Student: The target is an RNA polymerase sigma factor from the Parcubacteria group: MRTNLNQLFETAYRDESDAIFRFCLVRVSDRDQALEIMQETFLRFWQSLSLQQEILNKRAFLFTIARYLIIDWYRKKKSFSLDRMNENKKEMYDLIDEKTTEDIPFNAEGRYLIERIDELAASYRDPVYLRFVECLSPVEIGDVLGISANTASVRINRGLLKLRKRAGYDYIY

The starting design is a 64-residue minibinder: MSKITLESREEFLEALKSVLESLAEEAEKTSDKKEKKRIKKLVKDIKKSIKFVAKLIKKMKKKQ

Where does it sit?

Tutor: On a mostly helical surface. Binder helix 1 covers a hydrophobic patch formed by target F9, Y13, F42, L43 and W46, with charged R2, E10 and R14 around it. Helix 2 runs past target D18, R31 and Q39. Every structure and binding outcome here comes from computation, not experiment. Each design is compared with the parent sequence, the best so far, and its mutations carry forward only if it comes out ahead.

Student: What about S2A with D45E? S2, in the binder's N-terminal loop, has a backbone hydrogen bond to target R44. D45, in helix 2, pairs with target R31 but lies near like-charged D18.

Tutor: The design scores about level, so the parent sequence stays. A2 keeps the bond, which needs no serine hydroxyl. E45 only grazes target Y13 and D18, perhaps trading a lost salt bridge for less repulsion.

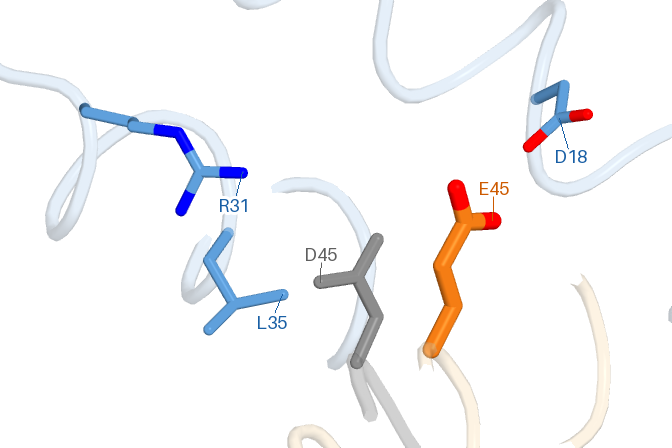
D45E near target D18, R31 and L35, with the old side chain gray, the new one orange and target residues blue. Here and below, any dashes link polar atoms that lie close in one sampled model; a bond that most other predictions lack is treated as absent in the text.

Student: And I4M with E11Q? Loop residue I4 rests on target L43 and R44. E11, in helix 1, pairs with target R2 and touches W46.

Tutor: That comes out behind in the prediction. M4 lies against target L43 and Q47. Neutral Q11 still touches target W46 but loses the salt bridge, a plausible cost, though either mutation could be responsible.

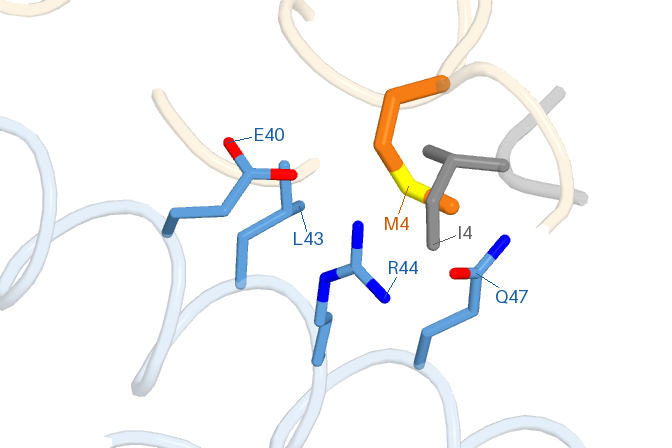
I4M beside target L43, R44 and Q47.

Student: How does F12L with S49N fare? F12, in helix 1, nestles among target F9, F42, L43 and W46. S49, in helix 2, skims target Y13, L35, M38 and Q39.

Tutor: It scores far below the parent sequence. The binder cannot be placed reliably, so its new contacts are unknown. Leucine may fill the aromatic pocket poorly, but S49N could contribute.

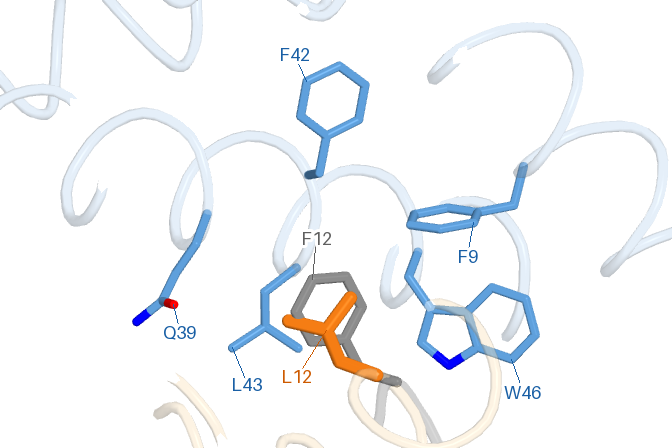
F12L among target F9, F42, L43 and W46.

Student: What of I4F with L23Y? I4 contacts target L43 and R44, while L23, in helix 1, brushes target R14.

Tutor: The calculation strongly disfavors it and yields no dependable complex. The larger rings may be hard to accommodate, but there are no contacts to confirm that.

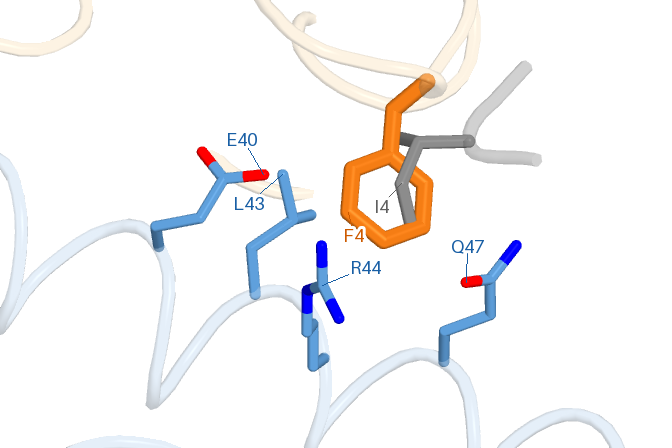
I4F beside target L43, R44 and Q47.

Student: And L23I with E26K? Both helix 1 residues meet target R14, L23 lightly and E26 through a salt bridge.

Tutor: This pair is expected to reduce affinity. I23 grazes target E10. K26 forms a salt bridge with target E10 but puts positive charge beside R14, and that repulsion may outweigh the new pairing.

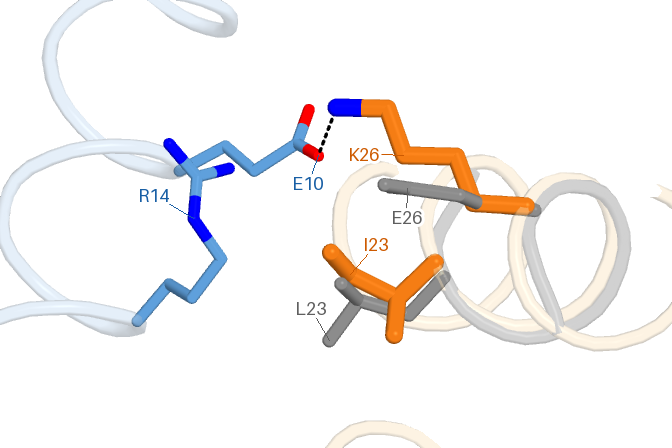
E26K and L23I near target E10 and R14, with the old binder laid onto the new pose.

Student: What about R9G with F12S? R9, in helix 1, pairs with target E40 and leans on L43, and binder F12 occupies the aromatic pocket.

Tutor: The design comes out far behind in the prediction. G9 hardly reaches target L43, and S12 retains only target W46. Losing both a salt bridge and much hydrophobic packing probably explains it, and glycine may also loosen the helix.

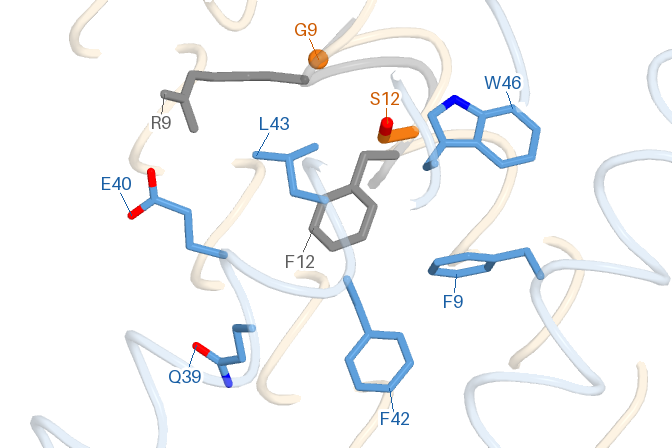
F12S and R9G with target F9, E40, F42, L43 and W46.

Student: And K34R with L42T, in helix 2? K34 has no lasting target contact, and L42 lightly touches target R14, S17 and D18.

Tutor: It scores below the parent sequence. R34 stays clear of the target too, while T42 settles against target Y13. The contacts don't explain the drop.

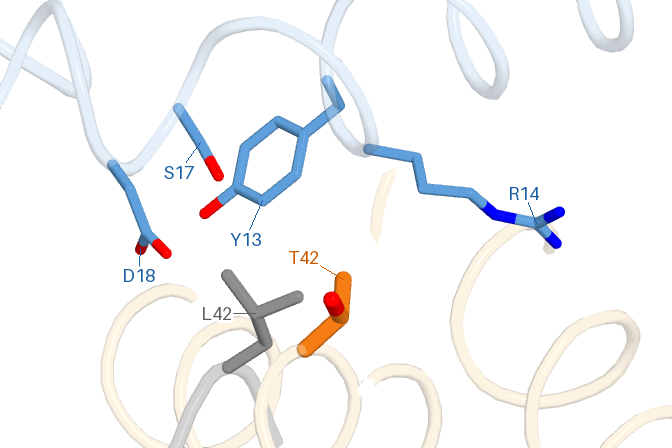
L42T near target Y13, R14, S17 and D18.

Student: How about L16R with L42H? L16, in helix 1, lies against target F9 and Y13, and L42 skims target R14, S17 and D18.

Tutor: The calculation disfavors it. R16 keeps target F9 and pairs with E10 but leaves Y13, and H42 brushes target E10 and R14. Binder F12, A15 and V19 all lose some packing, suggesting that a charge here disturbs the hydrophobic patch.

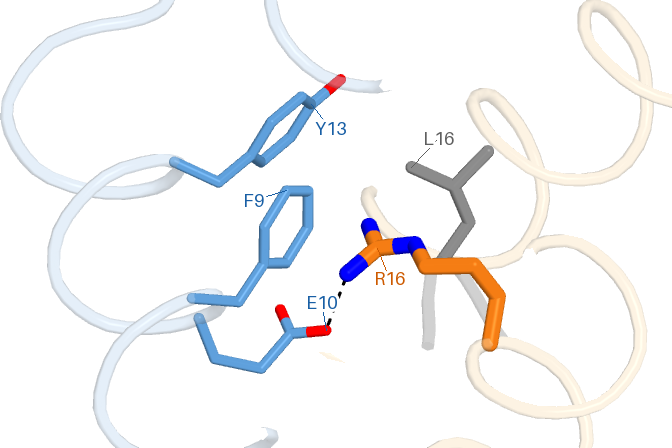
L16R with target F9, E10 and Y13.

Student: What does S22E with V53I do? S22, in helix 1, hydrogen-bonds to target E10, and V53, in helix 2, just reaches target Q39.

Tutor: It comes out behind in the prediction. E22 rests against target E10, replacing a hydrogen bond with two neighboring negative charges. That repulsion is the likelier cause, since I53 grazes target Q39 much as valine does.

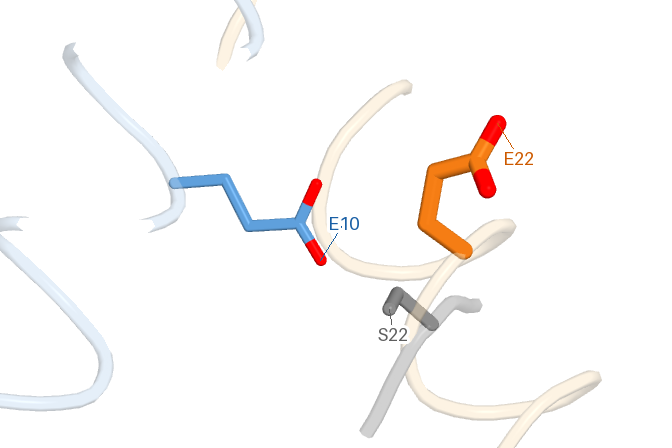
S22E beside target E10.

Student: How about F12G with K41P? F12 sits among target F9, F42, L43 and W46. K41, in helix 2, pairs with target D18 and leans on target L95.

Tutor: The design is heavily disfavored by the calculation, and its placement is too uncertain to assign contacts. Glycine has no side chain to fill the pocket, and proline tends to break helices, so either could be responsible.

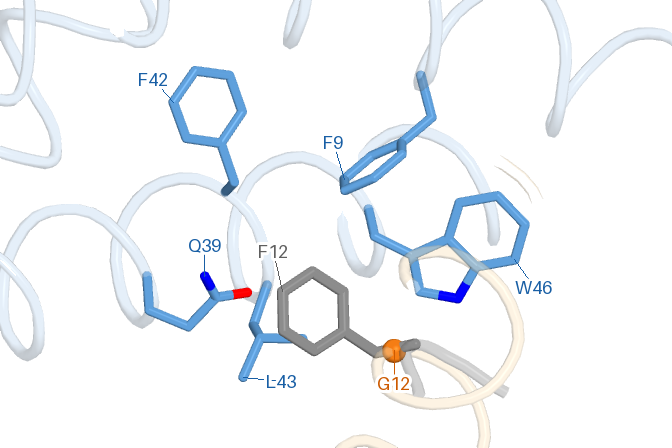
F12G among target F9, F42, L43 and W46.

Student: And E11K with L16A? E11 meets target R2 and W46, and L16 covers target F9 and Y13.

Tutor: Affinity is expected to fall. K11 still touches target W46 but cannot pair with R2, and little A16 scarcely reaches target F9. Either loss could account for it.

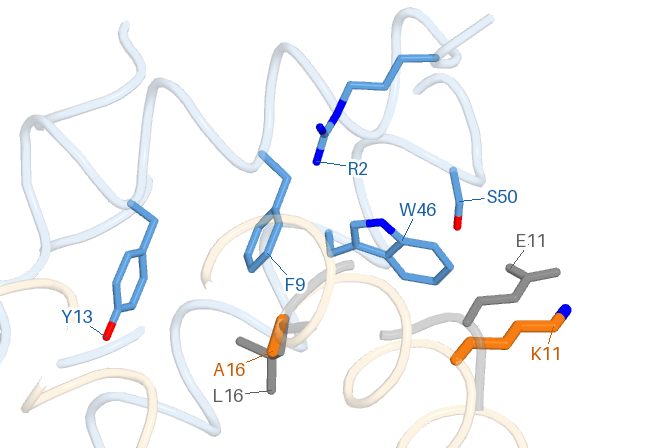
E11K and L16A near target R2, F9, Y13 and W46.

Student: What if L16R comes with I46L? L16 touches target F9 and Y13, and binder I46, in helix 2, touches the same tyrosine.

Tutor: That design scores far below the parent sequence. L46 keeps target Y13, while R16 contacts only target F9, this time without a salt bridge. An unpaired charge in a hydrophobic patch is probably costly, although I46L may share the blame.

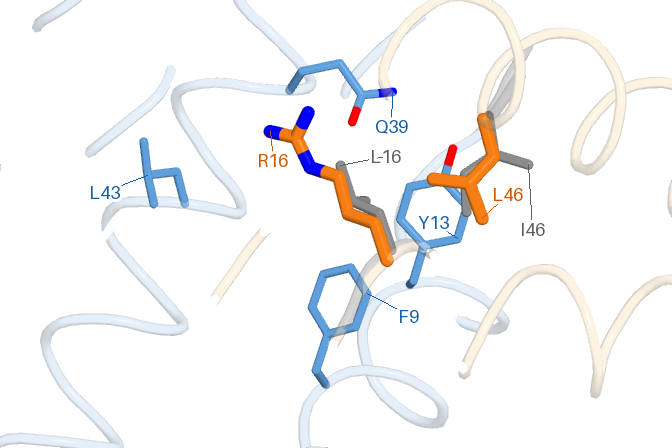
L16R and I46L with target F9, Y13, Q39 and L43.

Student: What about K48I with F52Y, in helix 2? K48 sits near the target's like-charged R31, and F52 rests on target E36 and Q39.

Tutor: The prediction is essentially unchanged, so the starting design remains the parent sequence. I48 grazes target L35, and Y52 lies on that leucine and hydrogen-bonds to target D32. The gains and losses seem to cancel.

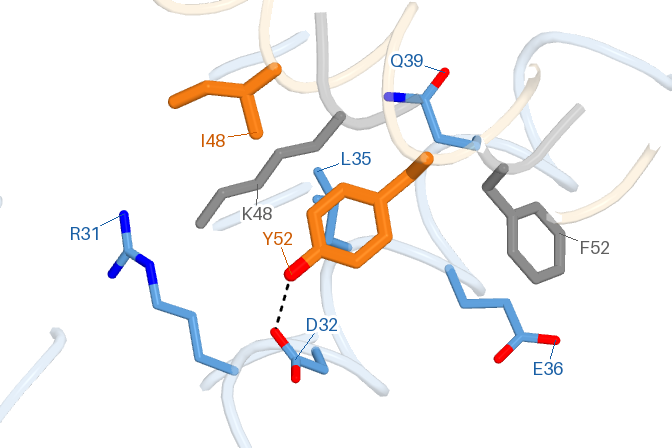
F52Y and K48I near target R31, D32, L35, E36 and Q39.

Student: And A15T with E26D, in helix 1? A15 sits against target F9 and W46, and E26 pairs with target R14.

Tutor: This comes out ahead in the prediction and becomes the parent sequence. T15 keeps both aromatic contacts and adds a hydrogen bond to target W46. D26 retains the salt bridge, though near like-charged target E10. Binder L23 and R38 now engage target R14, while binder M1 loses target I65. Threonine's added bond is a plausible reason, but neither mutation is tested alone.

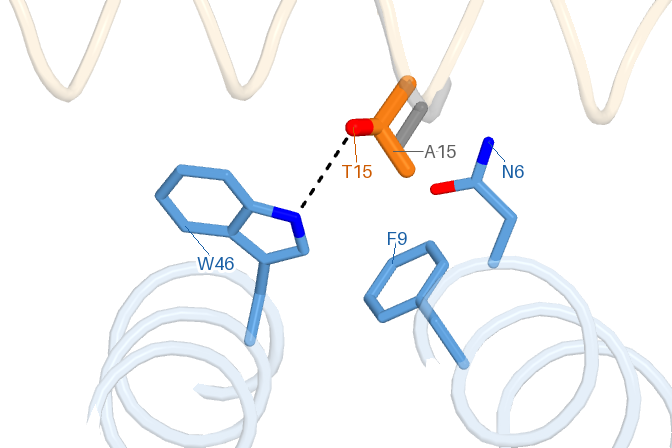
A15T beside target N6, F9 and W46.

Student: What does M1F with D45H do? In this parent sequence, M1 in the loop has no stable contact, and D45 lies near the target's negative D18.

Tutor: It is expected to enhance affinity, and both mutations carry forward. F1 lies against target R44, I65 and Y68, and H45 against target F21 and L35. The phenyl ring may anchor the loop, while histidine probably replaces repulsion with packing. Their contributions can't be separated.

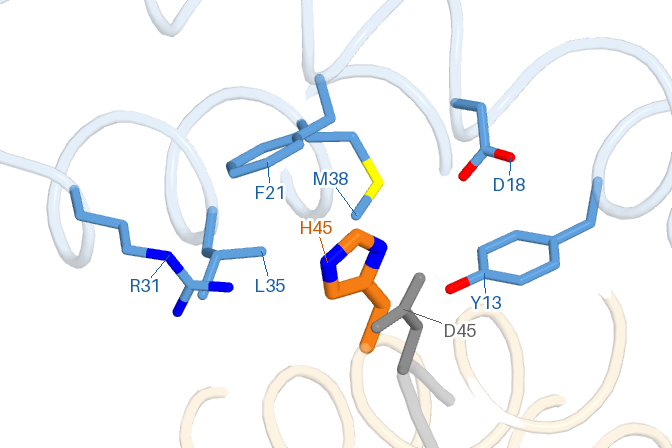
D45H near target D18, F21, R31 and L35.

Student: And L16Y with K48R? L16 now touches target F9, and K48 pairs with target D32.

Tutor: The calculation has no real preference, so neither is kept. Y16 reaches target F9, Y13 and Q39, and R48 keeps the salt bridge while adding target L35. Binder K41, however, loses target L95. Both mutations seem tolerated, but broader contact brings no predicted gain.

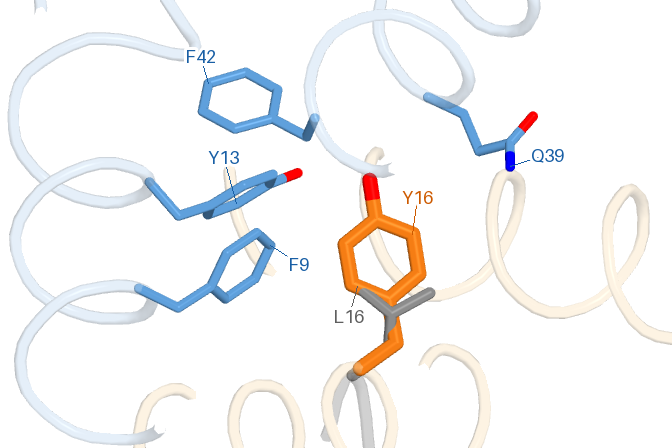
L16Y among target F9, Y13, Q39 and F42.

Student: Which design is best overall?

Tutor: The one carrying M1F, A15T, E26D and D45H, which scores far above the start and has a confidently predicted interface: FSKITLESREEFLETLKSVLESLAEDAEKTSDKKEKKRIKKLVKHIKKSIKFVAKLIKKMKKKQ

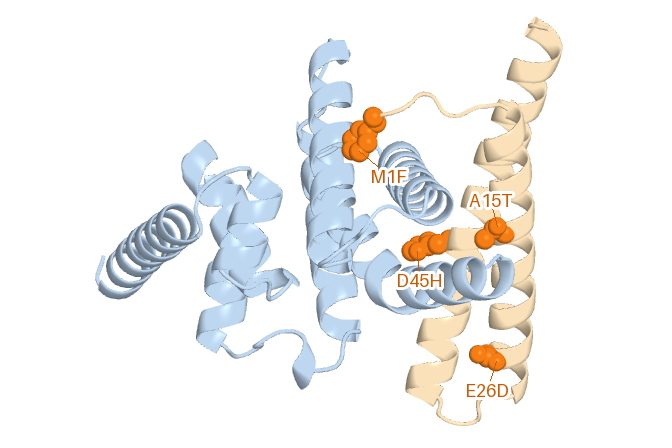
The whole final complex, with the target pale blue, the binder pale orange and the mutated side chains as orange spheres.

Student: So what does this target want from a binder?

Tutor: The predictions favor a hydrophobic face on helix 1. That means phenylalanine at binder position 12 for the target's F9, F42, L43 and W46 pocket, leucine or tyrosine at 16, and a small residue at 15, where threonine can hydrogen-bond to target W46. Around this core they favor acidic residues at 11 and 26, facing target R2 and R14, and rings at 1 and 45, reaching target Y68 and F21. Binder positions 48 and 52 appear more tolerant.

They disfavor designs that shrink binder F12, put arginine or alanine at 16, remove the negative charge at 11 or 26, or place glutamate at 22 beside target E10. Because the mutations come in pairs, each single-position preference is an inference.